Researcher: The target is a phospholipid-binding protein of the PBP family.

Target sequence: MEVVFEGLIDGEKVPERYTCDGPGISPEIDWRGAPKGTQSFAVVMDDPDAPRGLFTHWLVWGIPAKSTRLPANLARQRELPNGIKQGVNSGGAYGYYPCCPPPGKAHHYTFSFLALDIEPDLPAGVNRERFDKALKGHVLEEVSVTGLYERF

Starting minibinder sequence: QRLERVLRRLKRALRRKLRREGYSESEFKYFYGQFKFAVIMGLVTEEEIQAMTVEEQRELIYNYQ

Computed backbone of the complex, before any changes:
Amino acid sequence: MEVVFEGLIDGEKVPERYTCDGPGISPEIDWRGAPKGTQSFAVVMDDPDAPRGLFTHWLVWGIPAKSTRLPANLARQRELPNGIKQGVNSGGAYGYYPCCPPPGKAHHYTFSFLALDIEPDLPAGVNRERFDKALKGHVLEEVSVTGLYERF
Amino acid sequence: QRLERVLRRLKRALRRKLRREGYSESEFKYFYGQFKFAVIMGLVTEEEIQAMTVEEQRELIYNYQ
């Protein structure tokens, strides 16, 4: 499976448009070559470098198996068109939480795209813990990109 | 439109408060970047932020880290 997070290159700076120093929108994602048996897709974004421990920035699931693209700038809502759902981020809101690290240290932001052999039976707005539990044993393939961002 | 007015008011109020209390433009940008998205995401209101001391504001920002 090949996955492109628009403008994100592994090991390089996160584009400002995905950060609190820019418009803070979610990236467009394009993919192809999903594994056989794919029933849906999911997205996770997190920061293991956060001072309070792992910060979950973004949880998305219910992306249809027939889809090949997720548009940029998803609405910050629990429910989206076409059955797509978003969870609560570690900031306590729904949808995409932009990169916004404290000054003086670059953080690693990992964006993961998951092909699943189920359509998760999860209520919209669930947290990372419930999301992880529902997906356990159902991930056919995962593609990840880690970007760096530092504020001064 | 409404959100834009709220954010402009927040930005002006934060800049004025931080400048008055001796904080740098850099510190203002850090505070505003965090609070802008906290307001957009419904985590806190502009009125609630304005009612806080700078120390309370800094503590709240830390919780978004």

Modeller: All the structures and binding effects here are computed, not measured, and would need experiments to confirm them.

Researcher: What does Y64L do, in the binder's helix 4?

Modeller: It is expected to leave affinity about the same, so the starting design remains the parent. Tyr64 rests against target Tyr97, whereas Leu64 hydrogen-bonds to it through its own backbone. Binder Lys36 also gains a bond to the backbone of target Gly22. An aromatic ring seems dispensable at 64.

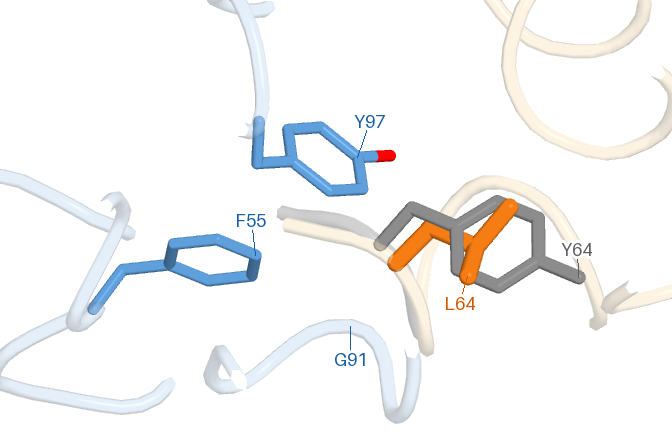
Y64L, with the old side chain gray, the new one orange, and target Phe55, Gly91 and Tyr97 blue. Throughout, dashed lines are the polar contacts of just the one model drawn; the text counts only contacts that most of the models share.

Researcher: And Q34R+I61L+Y62K+Y64F?

Modeller: This step is expected to reduce affinity greatly, and no reliable binding pose emerges. In the parent, Gln34 in helix 2 bonds to the backbone of target Cys100, and Tyr62 lies against target Pro51 and Arg52. New positive charge near that arginine could be unfavorable, but the replacements cannot be judged separately.

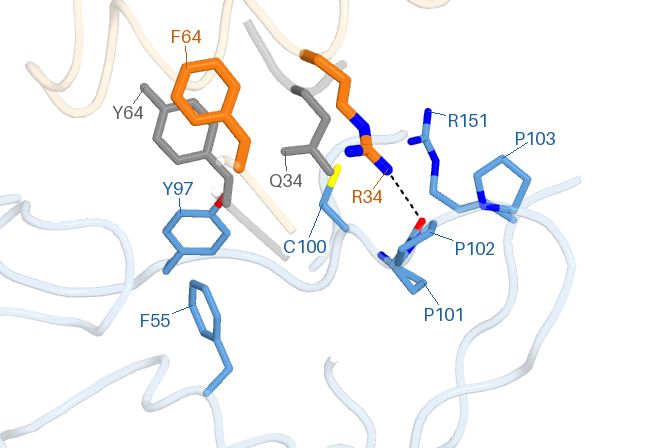
Q34R+Y64F with target Phe55, Tyr97, Cys100 and Arg151.

Researcher: What about Y64F+Q65L, at the binder's C-terminus?

Modeller: A large reduction in affinity is expected, with the binder's placement uncertain. The parent's Gln65 sits against target Pro51 and Pro102. Both replacements remove polar groups, which this end may need.

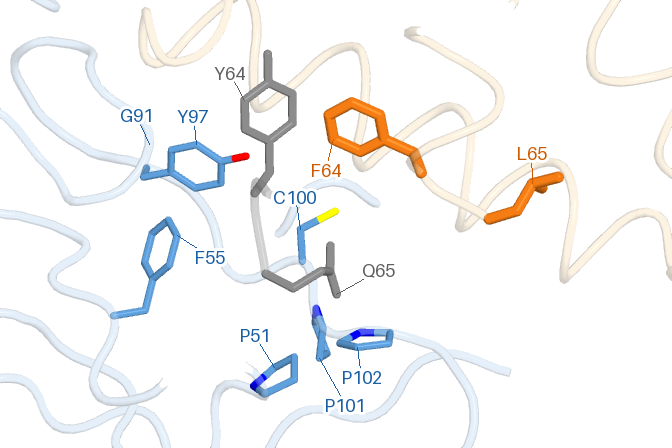
Y64F+Q65L laid onto the parent's pose, with target Pro51, Tyr97 and Pro102.

Researcher: How does K36Y+Q65Y fare?

Modeller: It is expected to reduce affinity sharply. The parent's Lys36, in helix 2, only grazes target Cys20 and Gly22. Bulky rings may fit poorly against the target's loops, though there is no dependable pose to show it.

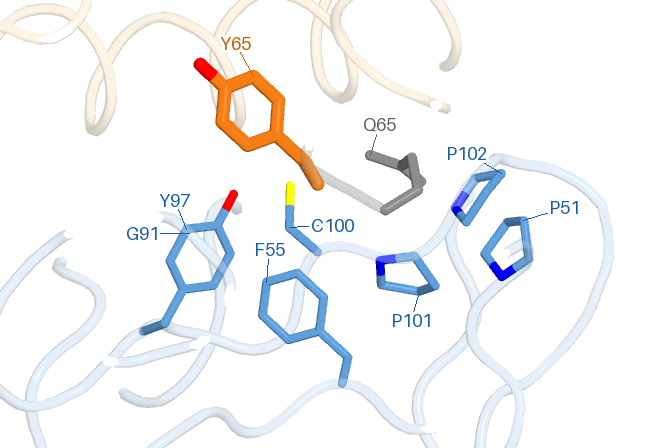
Q65Y with target Pro51, Phe55, Tyr97 and Pro102.

Researcher: And Y30W+G33A+M41N+A51K?

Modeller: Reduced affinity is expected, and the pose is unresolved. In the parent's helix 2, Tyr30 lies on target Pro102 and Pro103, Gly33 skims target Cys20, and Met41 meets target Arg76, Ala93 and Tyr97. Crowding at 30 or 33 could contribute, as could a short polar side chain at 41.

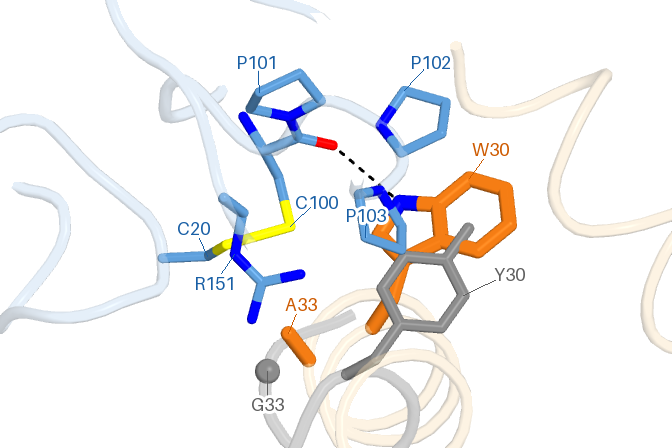
Y30W+G33A with target Cys20, Pro102, Pro103 and Arg151.

Researcher: What follows from S26A+K29I+Y30A+I40K?

Modeller: These helix 2 replacements are expected to reduce affinity greatly, leaving no trustworthy pose. The alanines remove the hydroxyl of binder Ser26, which bonds to the backbone of target Phe152, and the ring of binder Tyr30. Aromatic rings stack well on prolines, so that loss is one plausible cause.

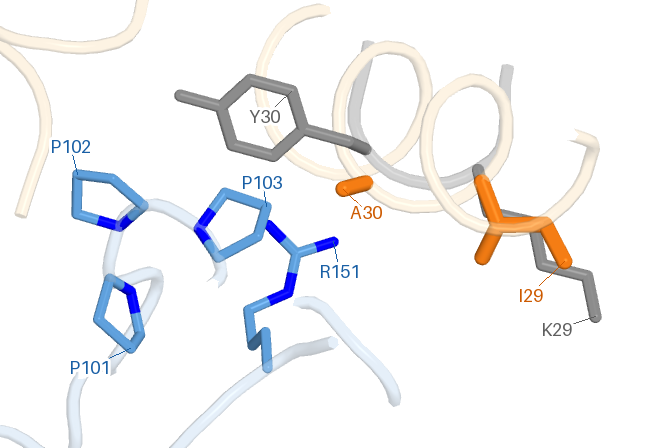
K29I+Y30A with target Pro101, Pro102, Pro103 and Arg151.

Researcher: What of Y30D+L43F?

Modeller: The expected reduction in affinity is large, and the pose is uncertain. The parent's Leu43, in a loop, fits against target Gly91, Gly92 and Ala93. Phenylalanine may be too bulky there, while aspartate at 30 would put a charge against nonpolar proline rings.

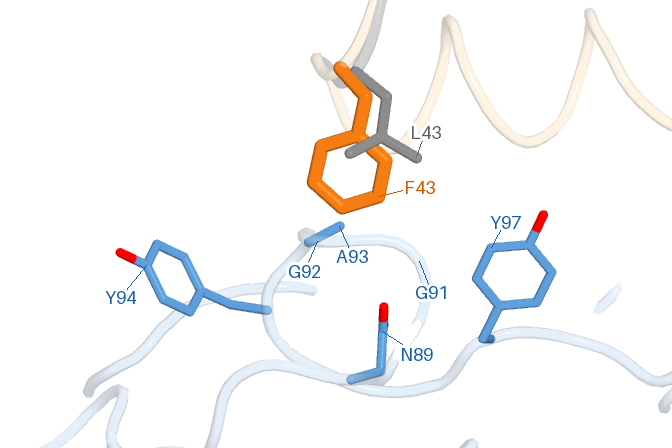
L43F laid onto the parent's pose, with target Gly91, Gly92 and Ala93.

Researcher: And F37Q+Y64F?

Modeller: The pair is expected to reduce affinity severely, and the binder cannot be placed reliably. Its Phe37, in helix 2, covers target Cys20, Pro23, Gly24 and Pro98. Glutamine probably suits that nonpolar patch poorly, although Y64F could also be responsible.

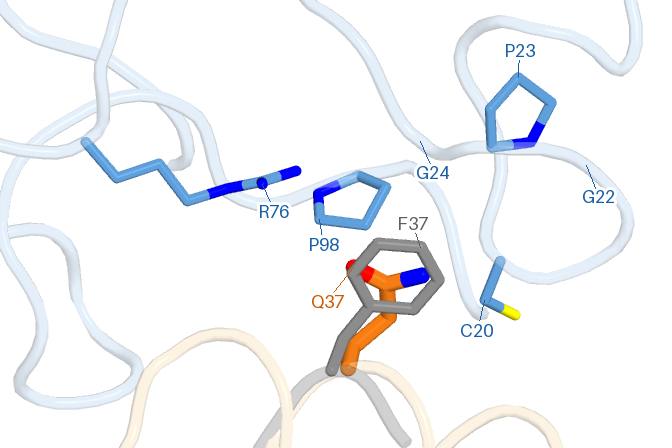
F37Q with target Cys20, Pro23, Gly24 and Pro98.

Researcher: What about F37M?

Modeller: It is expected to enhance affinity, and this design becomes the parent. Met37 keeps contact with target Cys20, Gly24 and Pro98. Meanwhile, binder Lys36 gains a hydrogen bond to the backbone of target Gly22, and binder Met41 reaches target Pro98. A flexible nonpolar chain may cover the patch while letting its neighbors settle closer.

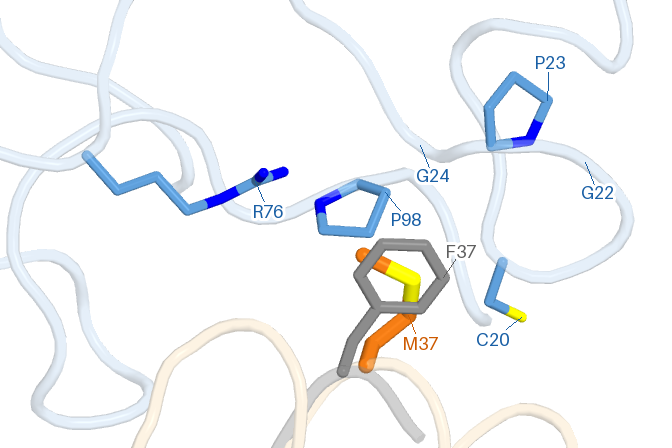
F37M with target Cys20, Gly22, Gly24 and Pro98.

Researcher: How does Q34I+M41F compare with that parent?

Modeller: Greatly reduced affinity is expected, with no clear pose. Isoleucine cannot make the side-chain hydrogen bonds that binder Gln34 now forms with target Tyr97 and Cys100. A rigid ring at 41 may also fit less easily than methionine among target Arg76, Tyr97 and Pro98.

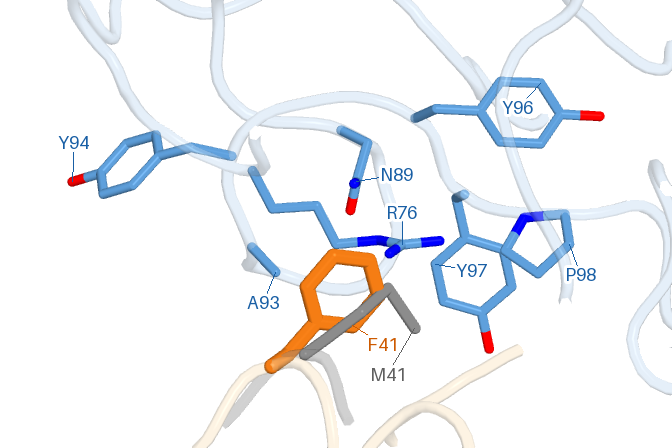
M41F with target Arg76, Ala93, Tyr97 and Pro98.

Researcher: And G33D+K36H+L43H+Y64L?

Modeller: This step is expected to reduce affinity greatly, and its pose is unreliable. The parent's Lys36 bonds to the backbones of target Cys20 and Gly22, which a shorter histidine might not reach. Aspartate adds bulk and charge close to the target, and histidine at 43 replaces a nonpolar contact. Any of these could matter.

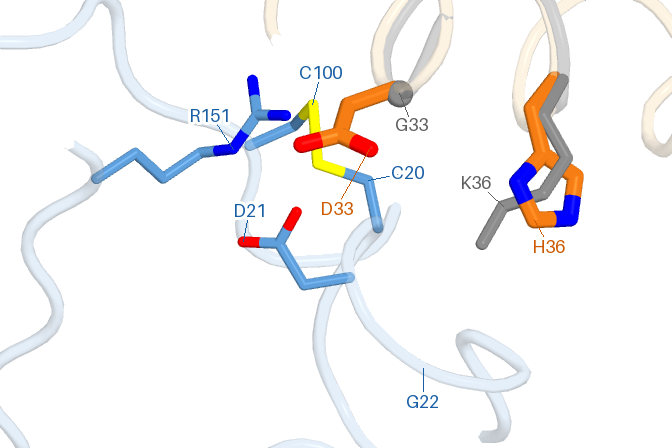
G33D+K36H laid onto the parent's pose, with target Cys20, Asp21 and Gly22.

Researcher: What does Q34I do alone?

Modeller: It is expected to reduce affinity. Ile34 still touches target Cys100 but loses glutamine's hydrogen bonds, while binder Tyr64 and Gln65 pick up bonds to target Tyr97 and Cys100, respectively. A branched nonpolar chain may sit awkwardly beside the target's backbone. The larger predicted loss with Q34I+M41F suggests that Phe41 carries its own cost.

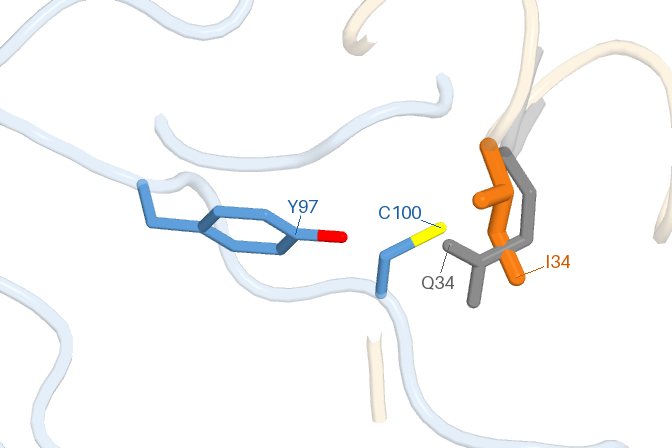
Q34I with target Tyr97 and Cys100.

Researcher: And M37F+Y64F?

Modeller: A large reduction in affinity is expected, with no dependable pose. Restoring Phe37 makes this the starting design with only Y64F changed, which points to Phe64 as a liability. The parent's Tyr64 merely brushes target Phe55, Gly91 and Tyr97, and leucine is tolerated without a hydroxyl, so the contacts do not explain why.

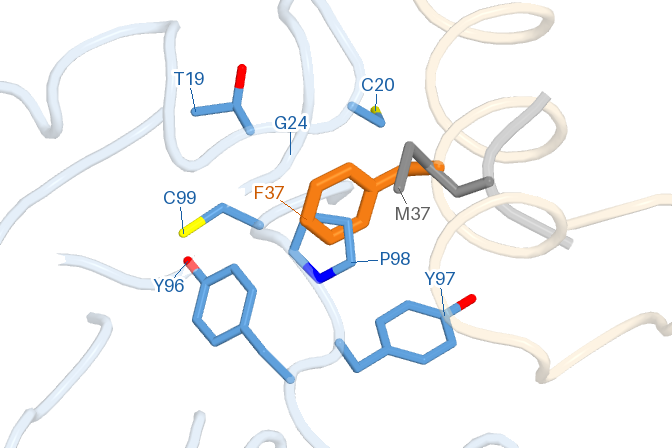
M37F laid onto the parent's pose, with target Cys20, Gly24 and Pro98.

Researcher: What comes of Q34A+Y64L?

Modeller: Together they are expected to enhance affinity, and both pass into the new parent. Ala34 only lightly touches target Cys20, Cys100 and Arg151, while the backbone of Leu64 bonds to target Tyr97. Binder Tyr30 leaves target Pro102 to binder Tyr62, gaining packing and a backbone hydrogen bond with target Arg151. Binder Ser26 and Lys29 lose their bonds to the target.

Glutamine's bonds at 34 therefore seem dispensable, and alanine may leave room that isoleucine does not. Y64L alone looks neutral in the starting design, but neither replacement is isolated in this background.

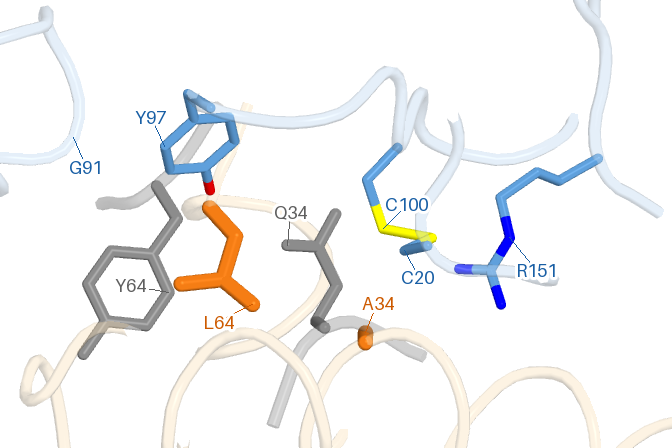
Q34A+Y64L with target Cys20, Tyr97, Cys100 and Arg151.

Researcher: And R19K+A38L+Q57A+I61L?

Modeller: Enhanced affinity is expected, so all four join the parent. Leu38, in helix 2, reaches target Tyr97, whereas alanine makes no consistent contact. The backbone of binder Lys29 regains its bond to target Arg151, though binder Gln65 loses contacts with target Asp47 and Tyr109. Positions 19, 57 and 61 make no lasting contact with the target, so leucine against the aromatic ring is a plausible explanation, but this step does not isolate it.

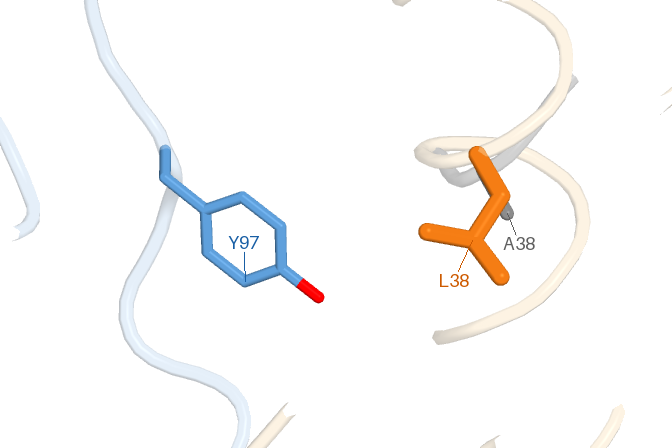
A38L with target Tyr97.

Researcher: How about K36L+Y62F?

Modeller: It is expected to reduce affinity greatly. Phe62 lies on target Pro51 as tyrosine does, but Leu36 loses the bonds to the backbones of target Cys20 and Gly22. Binder Met37 shifts from target Gly24 toward Tyr97 and Cys100, and binder Met41 loses target Pro98. Lysine's amino group may anchor helix 2 to backbone carbonyls, though a cost from Y62F cannot be excluded.

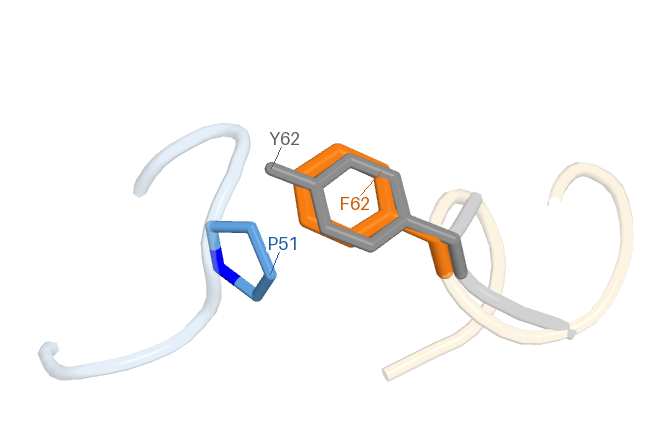
Y62F with target Pro51.

Researcher: And Q65L by itself?

Modeller: Sharply reduced affinity is expected. Leu65 still meets target Cys100 and Pro102, but loses target Pro101 and the hydrogen bond to the Cys100 backbone. Packing also disappears between binder Leu38 and target Tyr97, and between binder Asn63 and target Arg52. Glutamine's amide probably helps hold the binder's end in place.

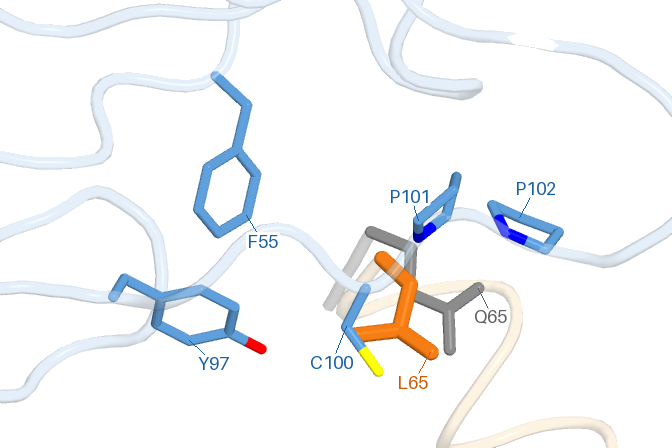
Q65L with target Tyr97, Cys100, Pro101 and Pro102.

Researcher: What does N63E+Q65I do?

Modeller: The pair is expected to reduce affinity, so the parent stays. Asn63 bonds to target Arg52, yet Glu63 hardly reaches it despite the complementary charge. Ile65 gives up the bond to target Cys100 and moves onto target Ala50, Pro51 and Phe55, while binder Leu38 again loses target Tyr97. The new nonpolar contacts apparently do not compensate.

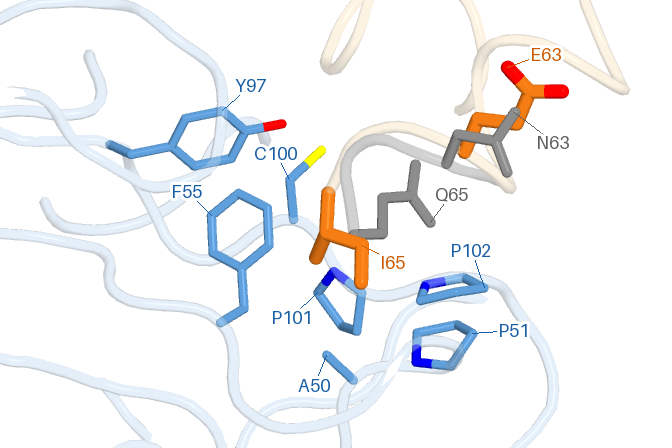
N63E+Q65I with target Ala50, Pro51, Phe55 and Cys100.

Researcher: Which design is best overall?

Modeller: The one carrying R19K+Q34A+F37M+A38L+Q57A+I61L+Y64L. It is expected to enhance affinity greatly over the start, and its interface is predicted with confidence.

Final sequence: QRLERVLRRLKRALRRKLKREGYSESEFKYFYGAFKMLVIMGLVTEEEIQAMTVEEARELLYNLQ

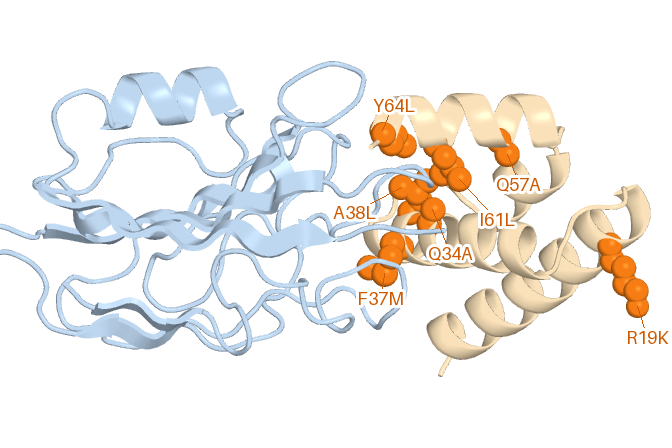
The final complex, with the target pale blue, the binder pale orange and the side chains that differ from the start as orange spheres.

Researcher: What does this target want from a binder?

Modeller: The site is mostly loops rich in proline and glycine, and the predictions favor well-fitted nonpolar side chains alongside hydrogen bonds to the target's backbone. On binder helix 2, they favor Tyr30 against target Pro103 and Arg151, a small alanine at 34, and Lys36 bonding to target Cys20 and Gly22. Binder Met37, Leu38 and Met41 cover the surface around target Tyr97 and Pro98, and binder Leu43 rests on target Gly91 to Ala93.

At the binder's C-terminal end, they favor Tyr62 on target Pro51, Asn63 bonding to target Arg52, leucine at 64, and Gln65 bonding to target Cys100.

They disfavor isoleucine at 34, phenylalanine at 41 or 64, and leucine at 65. Replacing binder Tyr30, Gly33, Lys36 or Leu43 also looks risky, although that evidence comes only from combined replacements.